A glutamate on a helix of the target, an anti-sigma factor antagonist from Chloroflexota, marks this site: the starting antibody Fv meets it with both an aromatic ring and hydrogen bonds. Small hydrophobic residues and further acidic side chains lie nearby. All structures and binding outcomes here are computed, not measured.

Target sequence: MAESIVNIEVEDLKRVELVKVNGRIDSSNAAEFDNVLKEVVGRKHNVVLEMSGVDYISSAGLRAMIALLRECKKHKGNVRLANPSERVVEVLALAGLDSLFDVYDSEAAAVGSF

Starting Fv: VH: QVQLQESGPGLVKPSETLSLTCTVSGFTSSPYLDHWVRQAPGKGLEWLGVIFRSGNAKYNTPFTSRLTISVDTSKNQFSLKLSSVTAADTAVYYCARTFGNAFVHWGQGTLVTVSS VL: EIVLTQSPDFQSVTPKEKVTITCRASQSVLTVLHWYQQKPDQSPKLLIKHASTLESGIPSRFSGSGSGTDFTLTINSLEAEDAATYYCQQNFFGIRTFGQGTKLEIK

Backbone model:
């Protein structure tokens, strides 16, 4: 099995971009993750990141998420997190960034929040 | 439903260590964070710190030298040890859970008195 | 550290009146501000999250507003059961702080 594989699926819904991420977001693929998020925010400014399958995120991955949030907020939108793992929540909290993102316990709740 | 219950001695002598345990029961599928918060008699709420299931913790600045928060995931428990206590540490101690940054579940609270 | 200052510290109020409690942050917390109700000898209870979102099960007479540094909790048509102490709380940048509390009593 290839290490550092990340799978990113995007659904372009009516009002929301839904981004489903699986695997590890590390230095080897953080640029790919960032590029996908840049494409997403170019279409809509209401974004759901479904992260139940993310078991690790690096500082570069966090920077990509913050950049997405900043761009969405600039256009009166937002980023919602659906099902972040305990590890992702811990990484956000240790970095002092957990307050920046609204968290939902289902994809449907996160999408419905817009 | 999630329930939190504090347990431990209600009386602690000055200069000794205050030790409490929070037992968590009920459904816990959501990404909660576990915390300790205290309230001195007649005073407001004071956040002490947060514990992660990994065993990492983050403490409010005044407590970084005296406070240890730990977790025992096999027992669904987390605990607090506050060393070198004084009368100023007399308070009701709450364990609590956040979801999306807000405290959504609170224990009943347990009064700990620091006195000779 | 972000200090939250509530106003008033205490207010004696008449049932059915509109009550406003304010919370001022020493620096911007965006909308990361929450309101709690605490009745005597009870644990706090979440009322409003993220400045304006009413928690499930909380009566609609409660509302919140504000962003940045100035926030308001409003009780439209006060009920006797609303006699309690109210706290605001923020956790911008990961450190949680609470306001000093506002005690409401019924005349």
């Amino acid at each position: 099995m290839a290490e550092s594989i990340v799978n990113i699926e995007v659904e372009d819904l009516k009002r929301v971009e839904l981004v489903k991420v699986n695997g590890r977001i590390d230095s080897s693929n953080a640029a790919e993750f960032d590029n996908v998020l840049k494409e997403v925010v170019g279409r809509k400014h209401n974004v759901v990141l479904e992260m139940s399958g993310v078991d690790y995120i690096s500082s570069a991955g966090l920077r990509a998420m913050i950049a997405l949030l900043r761009e969405c907020k600039k256009h009166k939108g937002n980023v919602r997190l659906a099902n972040p793992s305990e590890r992702v929540v811990e990484v956000l909290a240790l970095a002092g960034l957990d307050s920046l993102f609204d968290v939902y316990d289902s994809e449907a709740a996160a999408v419905g929040s817009f | 439903q999630v329930q939190l219950q504090e347990s431990g001695p209600g009386l602690v002598k000055p200069s000794e260590t205050l030790s409490l345990t929070c037992t968590v029961s009920g459904f816990t599928s959501s990404p909660y964070l576990d915390h300790w918060v205290r309230q001195a008699p007649g005073k407001g709420l004071e956040w002490l710190g947060v514990i992660f299931r990994s065993g990492n913790a983050k403490y409010n600045t005044p407590f970084t030298s005296r406070l240890t928060i730990s977790v025992d995931t096999s027992k669904n428990q987390f605990s607090l040890k506050l060393s070198s206590v004084t009368a100023a540490d007399t308070a009701v101690y709450y364990c609590a859970r956040t979801f999306g940054n807000a405290f959504v579940h609170w224990g009943q609270g347990t009064l700990v008195t620091v006195s000779s | 550290e972000i200090v939250l200052t509530q106003s008033p510290d205490f207010q004696s109020v008449t049932p059915k009146e509109k009550v406003t409690i304010t919370c001022r942050a020493s620096q911007s917390v965006l909308t990361v501000l929450h309101w709690y109700q605490q009745k005597p000898d009870q644990s706090p209870k979440l009322l409003i999250k993220h400045a304006s979102t009413l928690e499930s099960g909380i009566p609609s007479r409660f509302s919140g507003s504000g962003s940045g540094t100035d926030f308001t909790l409003t009780i439209n048509s006060l009920e006797a059961e609303d006699a309690a102490t109210y706290y605001c709380q923020q956790n911008f940048f990961g450190i949680r702080t609470f306001g000093q509390g506002t005690k409401l009593e019924i005349k």

HC and LC mark the binder's heavy and light chains, each numbered sequentially, and residues without a chain label belong to the target. CDR-H2 covers that glutamate, Glu90, along with Glu86, Ala93 and Leu94, while CDR-H1 rests on Val89. CDR-H3 and the light chain meet the stretch from Asp98 to Asp105. Each mutant is built on and compared with the template, the best design so far.

## HC L33D

Here HC L33D sharply lowers predicted binding. HC Leu33, in CDR-H1, rests against Val89, and the mutant cannot be placed on the target with confidence. Aspartate probably gives up that hydrophobic contact and brings a negative charge toward an already acidic surface.

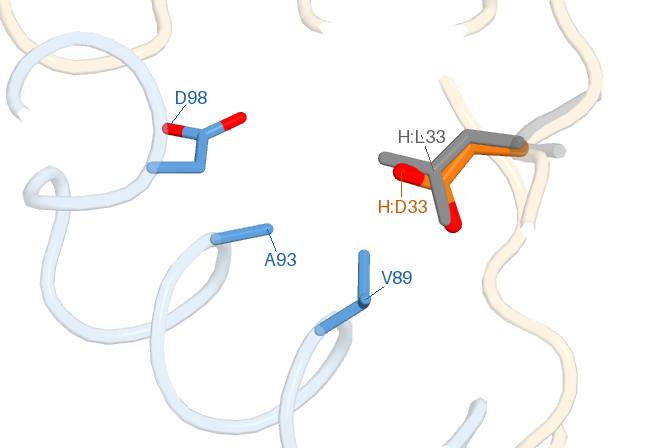
HC L33D laid onto the template's pose near Val89, Ala93 and Asp98, with the old side chain gray, the new one orange and target residues blue. Throughout, dashed lines are the polar contacts of just the one model drawn; the text counts only contacts that most of the models share.

## HC S54D

HC S54D is expected to weaken binding greatly. The hydroxyl of HC Ser54, in CDR-H2, hydrogen bonds to Glu90. Aspartate normally cannot donate that bond and would set one carboxylate against another, which may be why no reliable complex emerges.

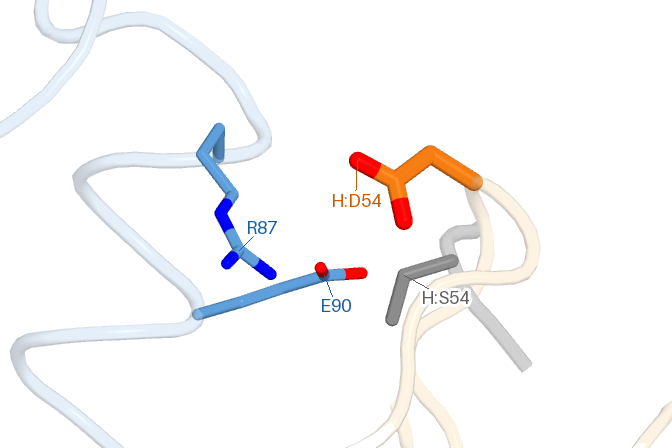
HC S54D beside Arg87 and Glu90.

## HC S30L

HC S30L leaves the Fv a much weaker binder in the prediction. HC Ser30, in CDR-H1, only grazes Asp105, so its contacts do little to explain why the mutant has no convincing fit. Leucine may be too bulky or too nonpolar for this edge of the site.

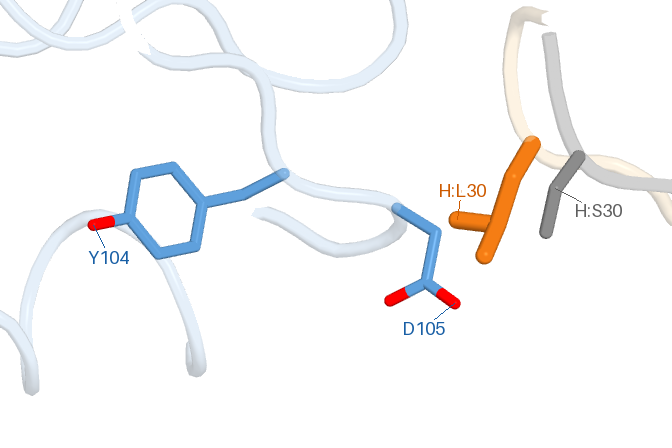
HC S30L overlaid on the template's pose, with Tyr104 and Asp105.

## HC F52Y

In the HC F52Y mutant, modelled recognition of the target is far poorer. HC Phe52, in CDR-H2, lies across Glu90, Ala93 and Leu94. Tyrosine adds only a hydroxyl, yet the binding mode becomes uncertain, suggesting that this patch has little tolerance for extra length or polarity.

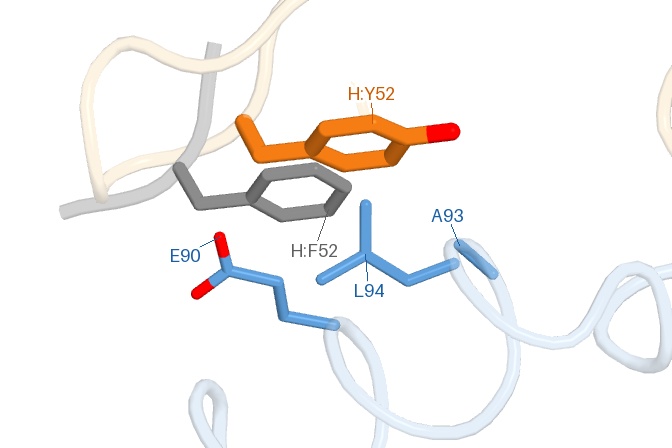
HC F52Y with Glu90, Ala93 and Leu94.

## HC R53K and LC N91P

Per the model, binding after HC R53K and LC N91P moves steeply downward from the template. In CDR-H2, HC Arg53 leans on Glu86 and forms a salt bridge with it, while LC Asn91 in CDR-L3 brushes Asp98 and Ser99. Lysine keeps the charge but has less reach, and proline restricts the backbone and removes its NH. Either could account for the lack of a dependable pose.

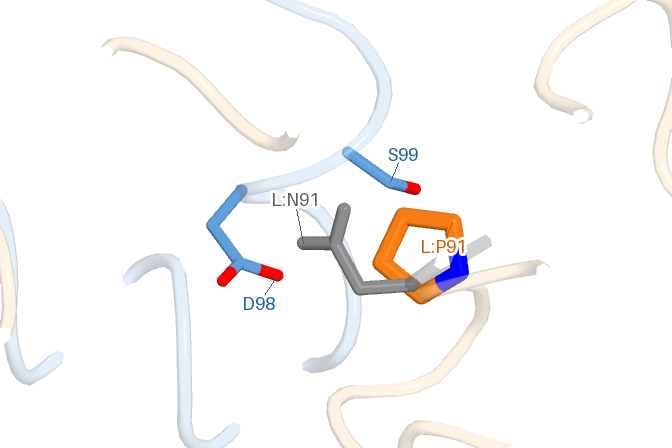
LC N91P near Asp98 and Ser99.

## HC R53I and LC N91H

It would seem that HC R53I with LC N91H leaves predicted affinity far lower. Isoleucine cannot form the salt bridge to Glu86, and histidine puts a larger ring where asparagine skims Asp98 and Ser99. The lost charge is a plausible cause, but the mutant has no trustworthy structure and neither mutation is tested alone.

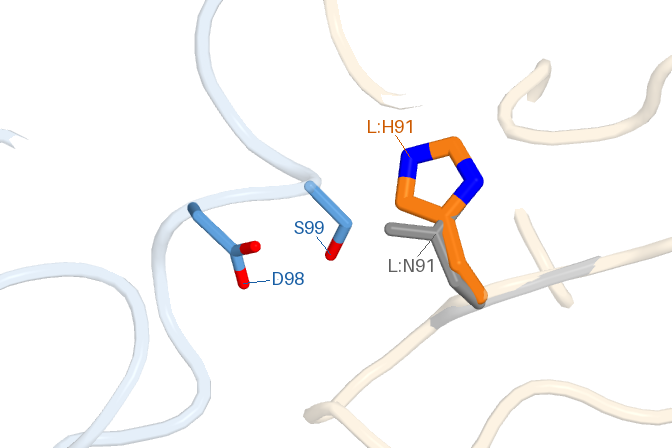
LC N91H superimposed on the template's pose beside Asp98 and Ser99.

## HC N56Y

Here HC N56Y lowers computed binding by a wide margin. HC Asn56, in CDR-H2, joins HC Ser54 in hydrogen bonding to Glu90. Tyrosine can also donate a bond, but its hydroxyl probably sits too far out to replace the compact amide, and no clear docking arrangement results.

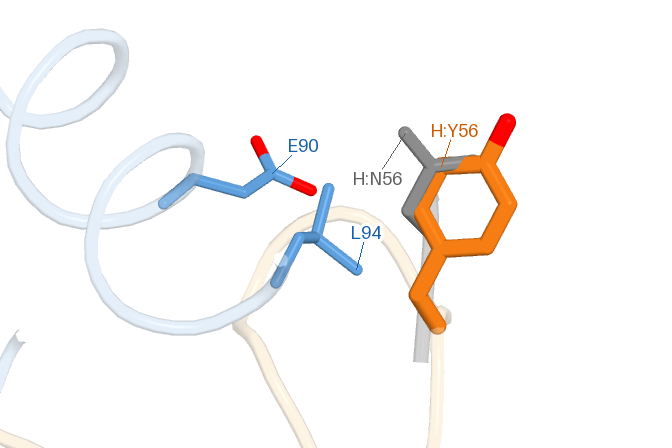
HC N56Y next to Glu90 and Leu94.

## HC N56D and LC V32I

HC N56D with LC V32I is expected to weaken binding severely. Aspartate turns a hydrogen bond donor to Glu90 into a like charge, while isoleucine enlarges LC Val32, the CDR-L1 residue resting on Ser99. Repulsion from Glu90 is a reasonable explanation for the unsettled complex, although crowding at Ser99 cannot be excluded.

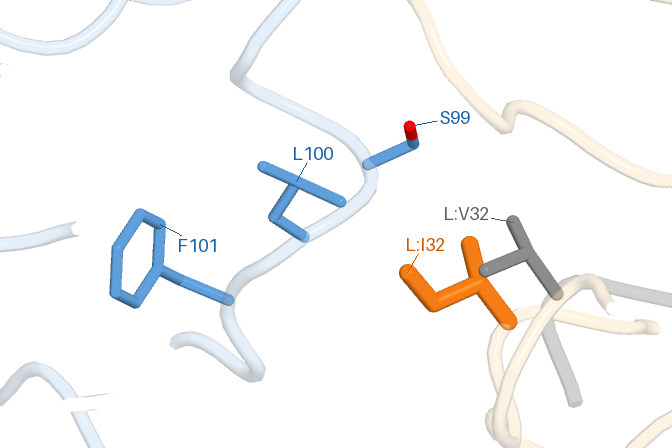
LC V32I with Ser99, Leu100 and Phe101.

## HC F99Y

HC F99Y makes the Fv a far weaker predicted binder. HC Phe99, in CDR-H3, lies against the target loop at Val103, Tyr104 and Asp105, and the mutant finds no firm placement. The added hydroxyl may crowd this loop or become buried without a partner.

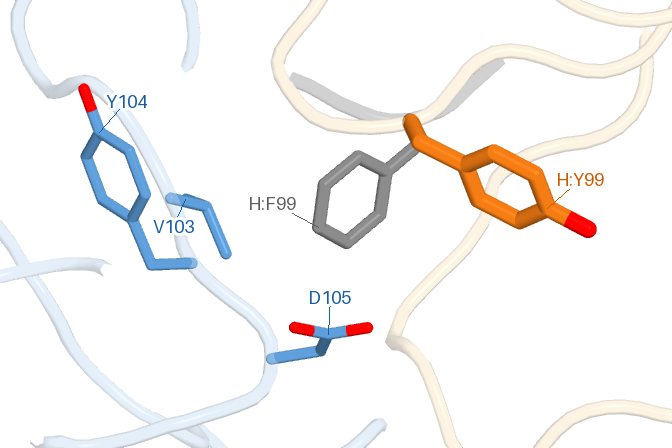
HC F99Y beside Val103, Tyr104 and Asp105.

## HC N101Y

In the HC N101Y mutant, computed recognition is much poorer. HC Asn101, in CDR-H3, hydrogen bonds to the backbone of Asp98. A large ring probably does not fit so close to the target's main chain, though the mutant's geometry is too uncertain to confirm it. The starting Fv is still the template.

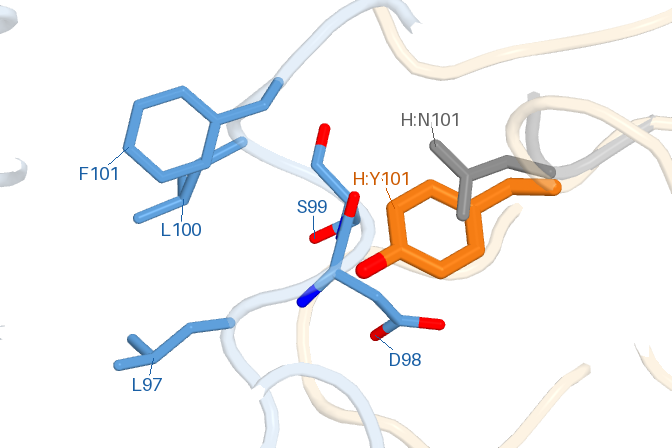
HC N101Y laid onto the template's pose, with Leu97 through Phe101.

## HC P31A

Per the model, binding after HC P31A moves upward, and this mutant becomes the template. HC Pro31, in CDR-H1, sits against Val89, whereas alanine makes only glancing contact with Val89 and Val103. New contacts appear next door, where HC Ser30 hydrogen bonds to the backbone of Pro84 and rests on Ser85. Removing the proline ring plausibly lets the loop settle into a position worth more than the packing it gives up.

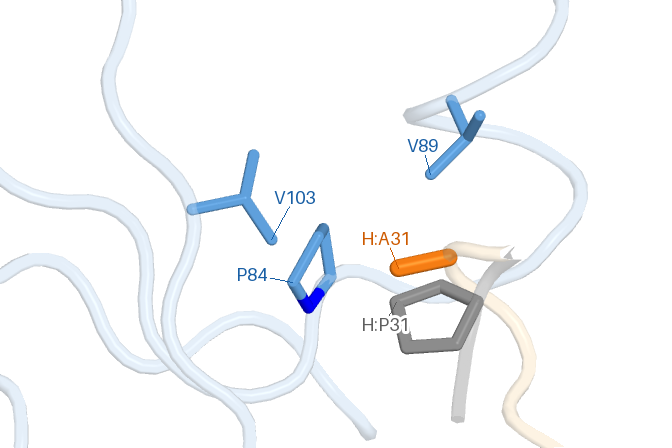
HC P31A among Pro84, Val89 and Val103.

## HC F52R and HC F99V

HC F52R with HC F99V appears to leave modelled affinity far lower. Arginine replaces the ring covering Glu90, Ala93 and Leu94, and valine shortens the side chain that meets Val103 through Asp105. No credible complex remains. Lost aromatic packing is a likely reason, but the share of each mutation is unknown.

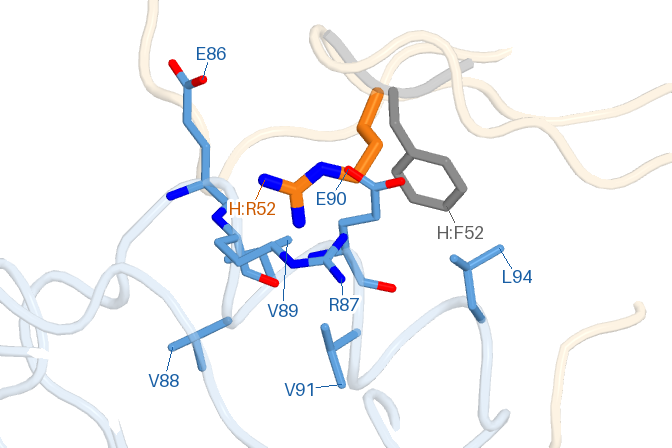
HC F52R overlaid on the template's pose near Glu86, Val89, Glu90 and Leu94.

## HC S54M

Here HC S54M strongly lowers predicted binding. Methionine is longer than serine and lacks the hydroxyl that bonds to Glu90, and the mutant does not dock convincingly. Since a neutral replacement fares badly, as the acidic one does, the position seems to need a small hydrogen bond donor.

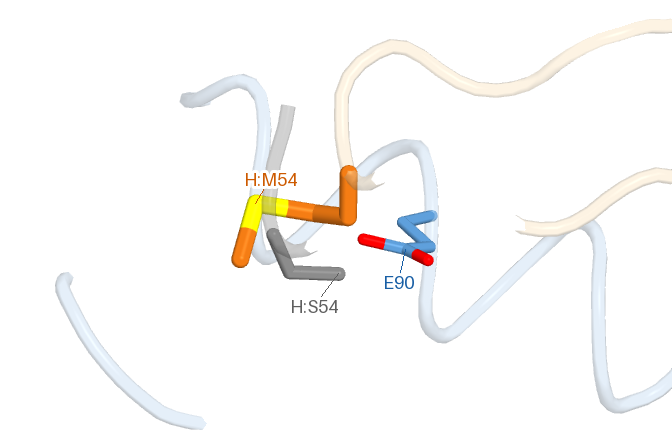
HC S54M beside Glu90.

## HC N101R and LC V32G

HC N101R with LC V32G is expected to weaken binding drastically. In the current template, HC Asn101 and LC Val32 both lie against Ser99, but the mutant's contacts cannot be read reliably. Arginine may be too large despite the acidic residues nearby, and glycine removes a packing side chain while loosening its loop. The two effects cannot be separated.

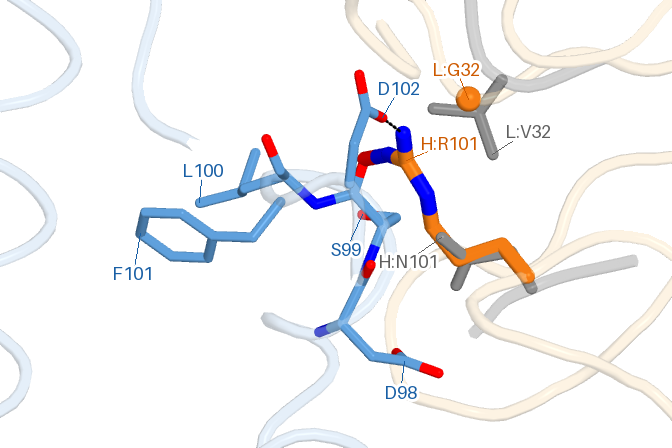
HC N101R and LC V32G with Asp98 through Asp102.

## HC N101T

HC N101T leaves the Fv a stronger predicted binder and joins HC P31A in the template. Where asparagine presses on Ser99, threonine only brushes Asp98 and Ser99, and LC Phe92 in CDR-L3 gains packing against Ser99. A compact residue here may make room for the light chain, which would also fit the poor results of the mutants carrying tyrosine or arginine.

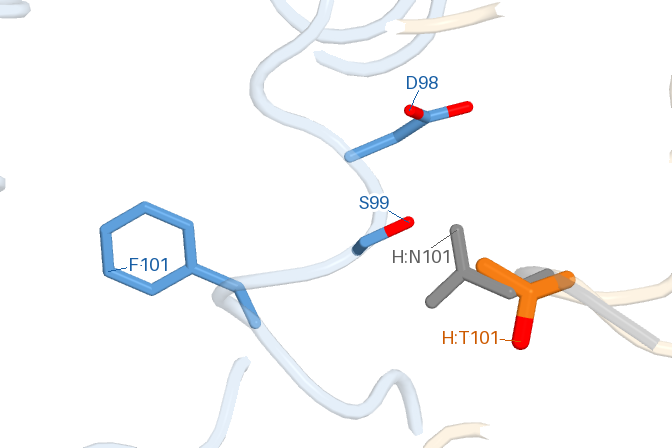
HC N101T near Asp98, Ser99 and Phe101.

## HC F52R

In the HC F52R mutant, predicted recognition is far poorer. The ring over Glu90, Ala93 and Leu94 is gone, and the pose is unreliable even with HC Phe99 intact. A positive charge near Glu90 apparently cannot make up for a flat, nonpolar face. This mutation is damaging by itself, so the effect of HC F99V remains open.

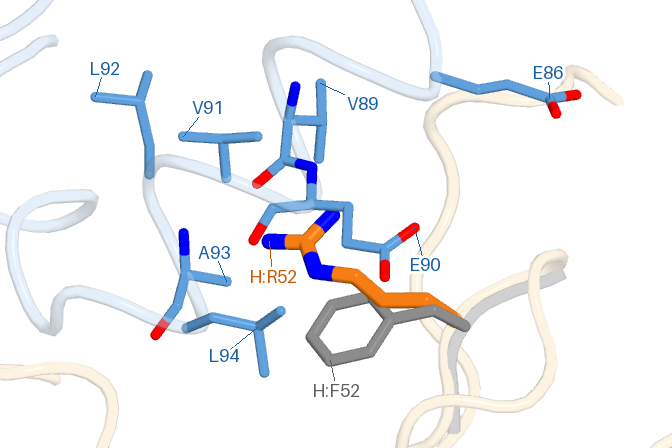
HC F52R superimposed on the template's pose, with Glu90, Ala93 and Leu94.

## HC Y32N and LC T31D

Per the model, binding after HC Y32N and LC T31D moves upward, and both are kept. These positions, in CDR-H1 and CDR-L1, make no lasting contact with the target before or after, so direct contacts do not explain the gain. An effect on loop shape is possible, and neither mutation can be credited alone.

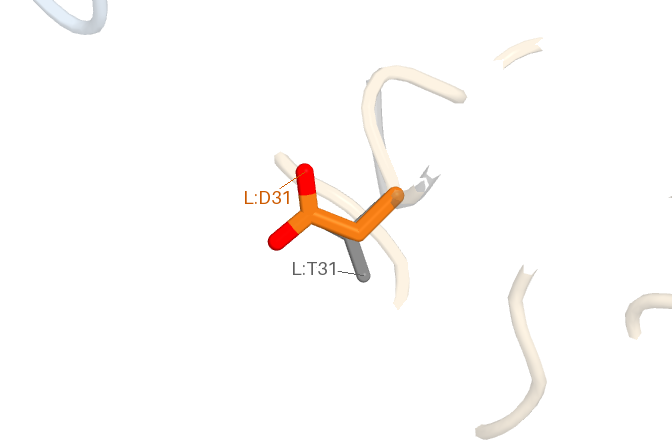
LC T31D, with no target residue close enough to be drawn.

## The best design and what the target favors

The best design carries HC P31A, HC Y32N, HC N101T and LC T31D. It is predicted to bind far better than the starting Fv, and its interface is modelled with confidence.

Final Fv: VH: QVQLQESGPGLVKPSETLSLTCTVSGFTSSANLDHWVRQAPGKGLEWLGVIFRSGNAKYNTPFTSRLTISVDTSKNQFSLKLSSVTAADTAVYYCARTFGTAFVHWGQGTLVTVSS VL: EIVLTQSPDFQSVTPKEKVTITCRASQSVLDVLHWYQQKPDQSPKLLIKHASTLESGIPSRFSGSGSGTDFTLTINSLEAEDAATYYCQQNFFGIRTFGQGTKLEIK

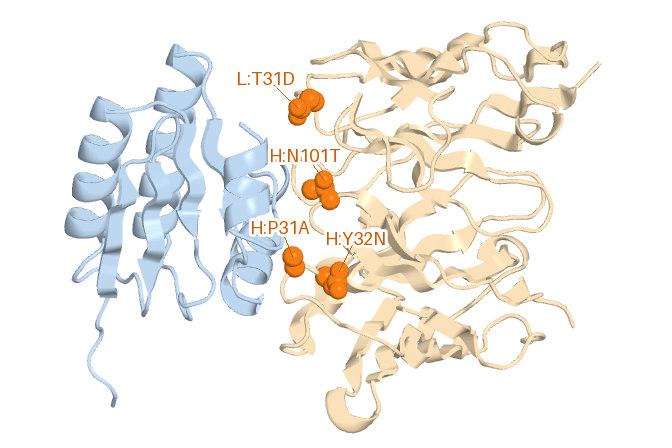
The whole final complex, with the target pale blue, the binder pale orange and the side chains that differ from the start as orange spheres.

Along the Glu90 helix, the predictions favor small, neutral hydrogen bond donors, HC Ser54 and HC Asn56, for the glutamate itself. Nonpolar packing lies alongside, with HC Phe52 reaching Ala93 and Leu94 and HC Leu33 on Val89. HC Arg53 supplies a positive partner for Glu86, and the small, polar HC Ser30 bonds to the Pro84 backbone.

Across the rest of the site, the favored arrangement has HC Phe99 on Val103 through Asp105, and LC Val32 and LC Phe92 on Ser99. LC Asn91 hydrogen bonds to Asp98 and Ser99, LC His50 hydrogen bonds to Asp102, and LC Arg96 forms a salt bridge with Asp98. The case for these light chain residues and for HC Arg53 rests mainly on modelled contacts, since none is mutated alone.

The predictions also prefer alanine at HC position 31 and threonine at HC position 101, compact residues that touch the target lightly while others gain contacts. They disfavor aspartate facing Val89 or Glu90, tyrosine in place of HC Phe52 or HC Phe99, arginine at HC position 52, and bulky side chains at HC positions 30, 54, 56 and 101.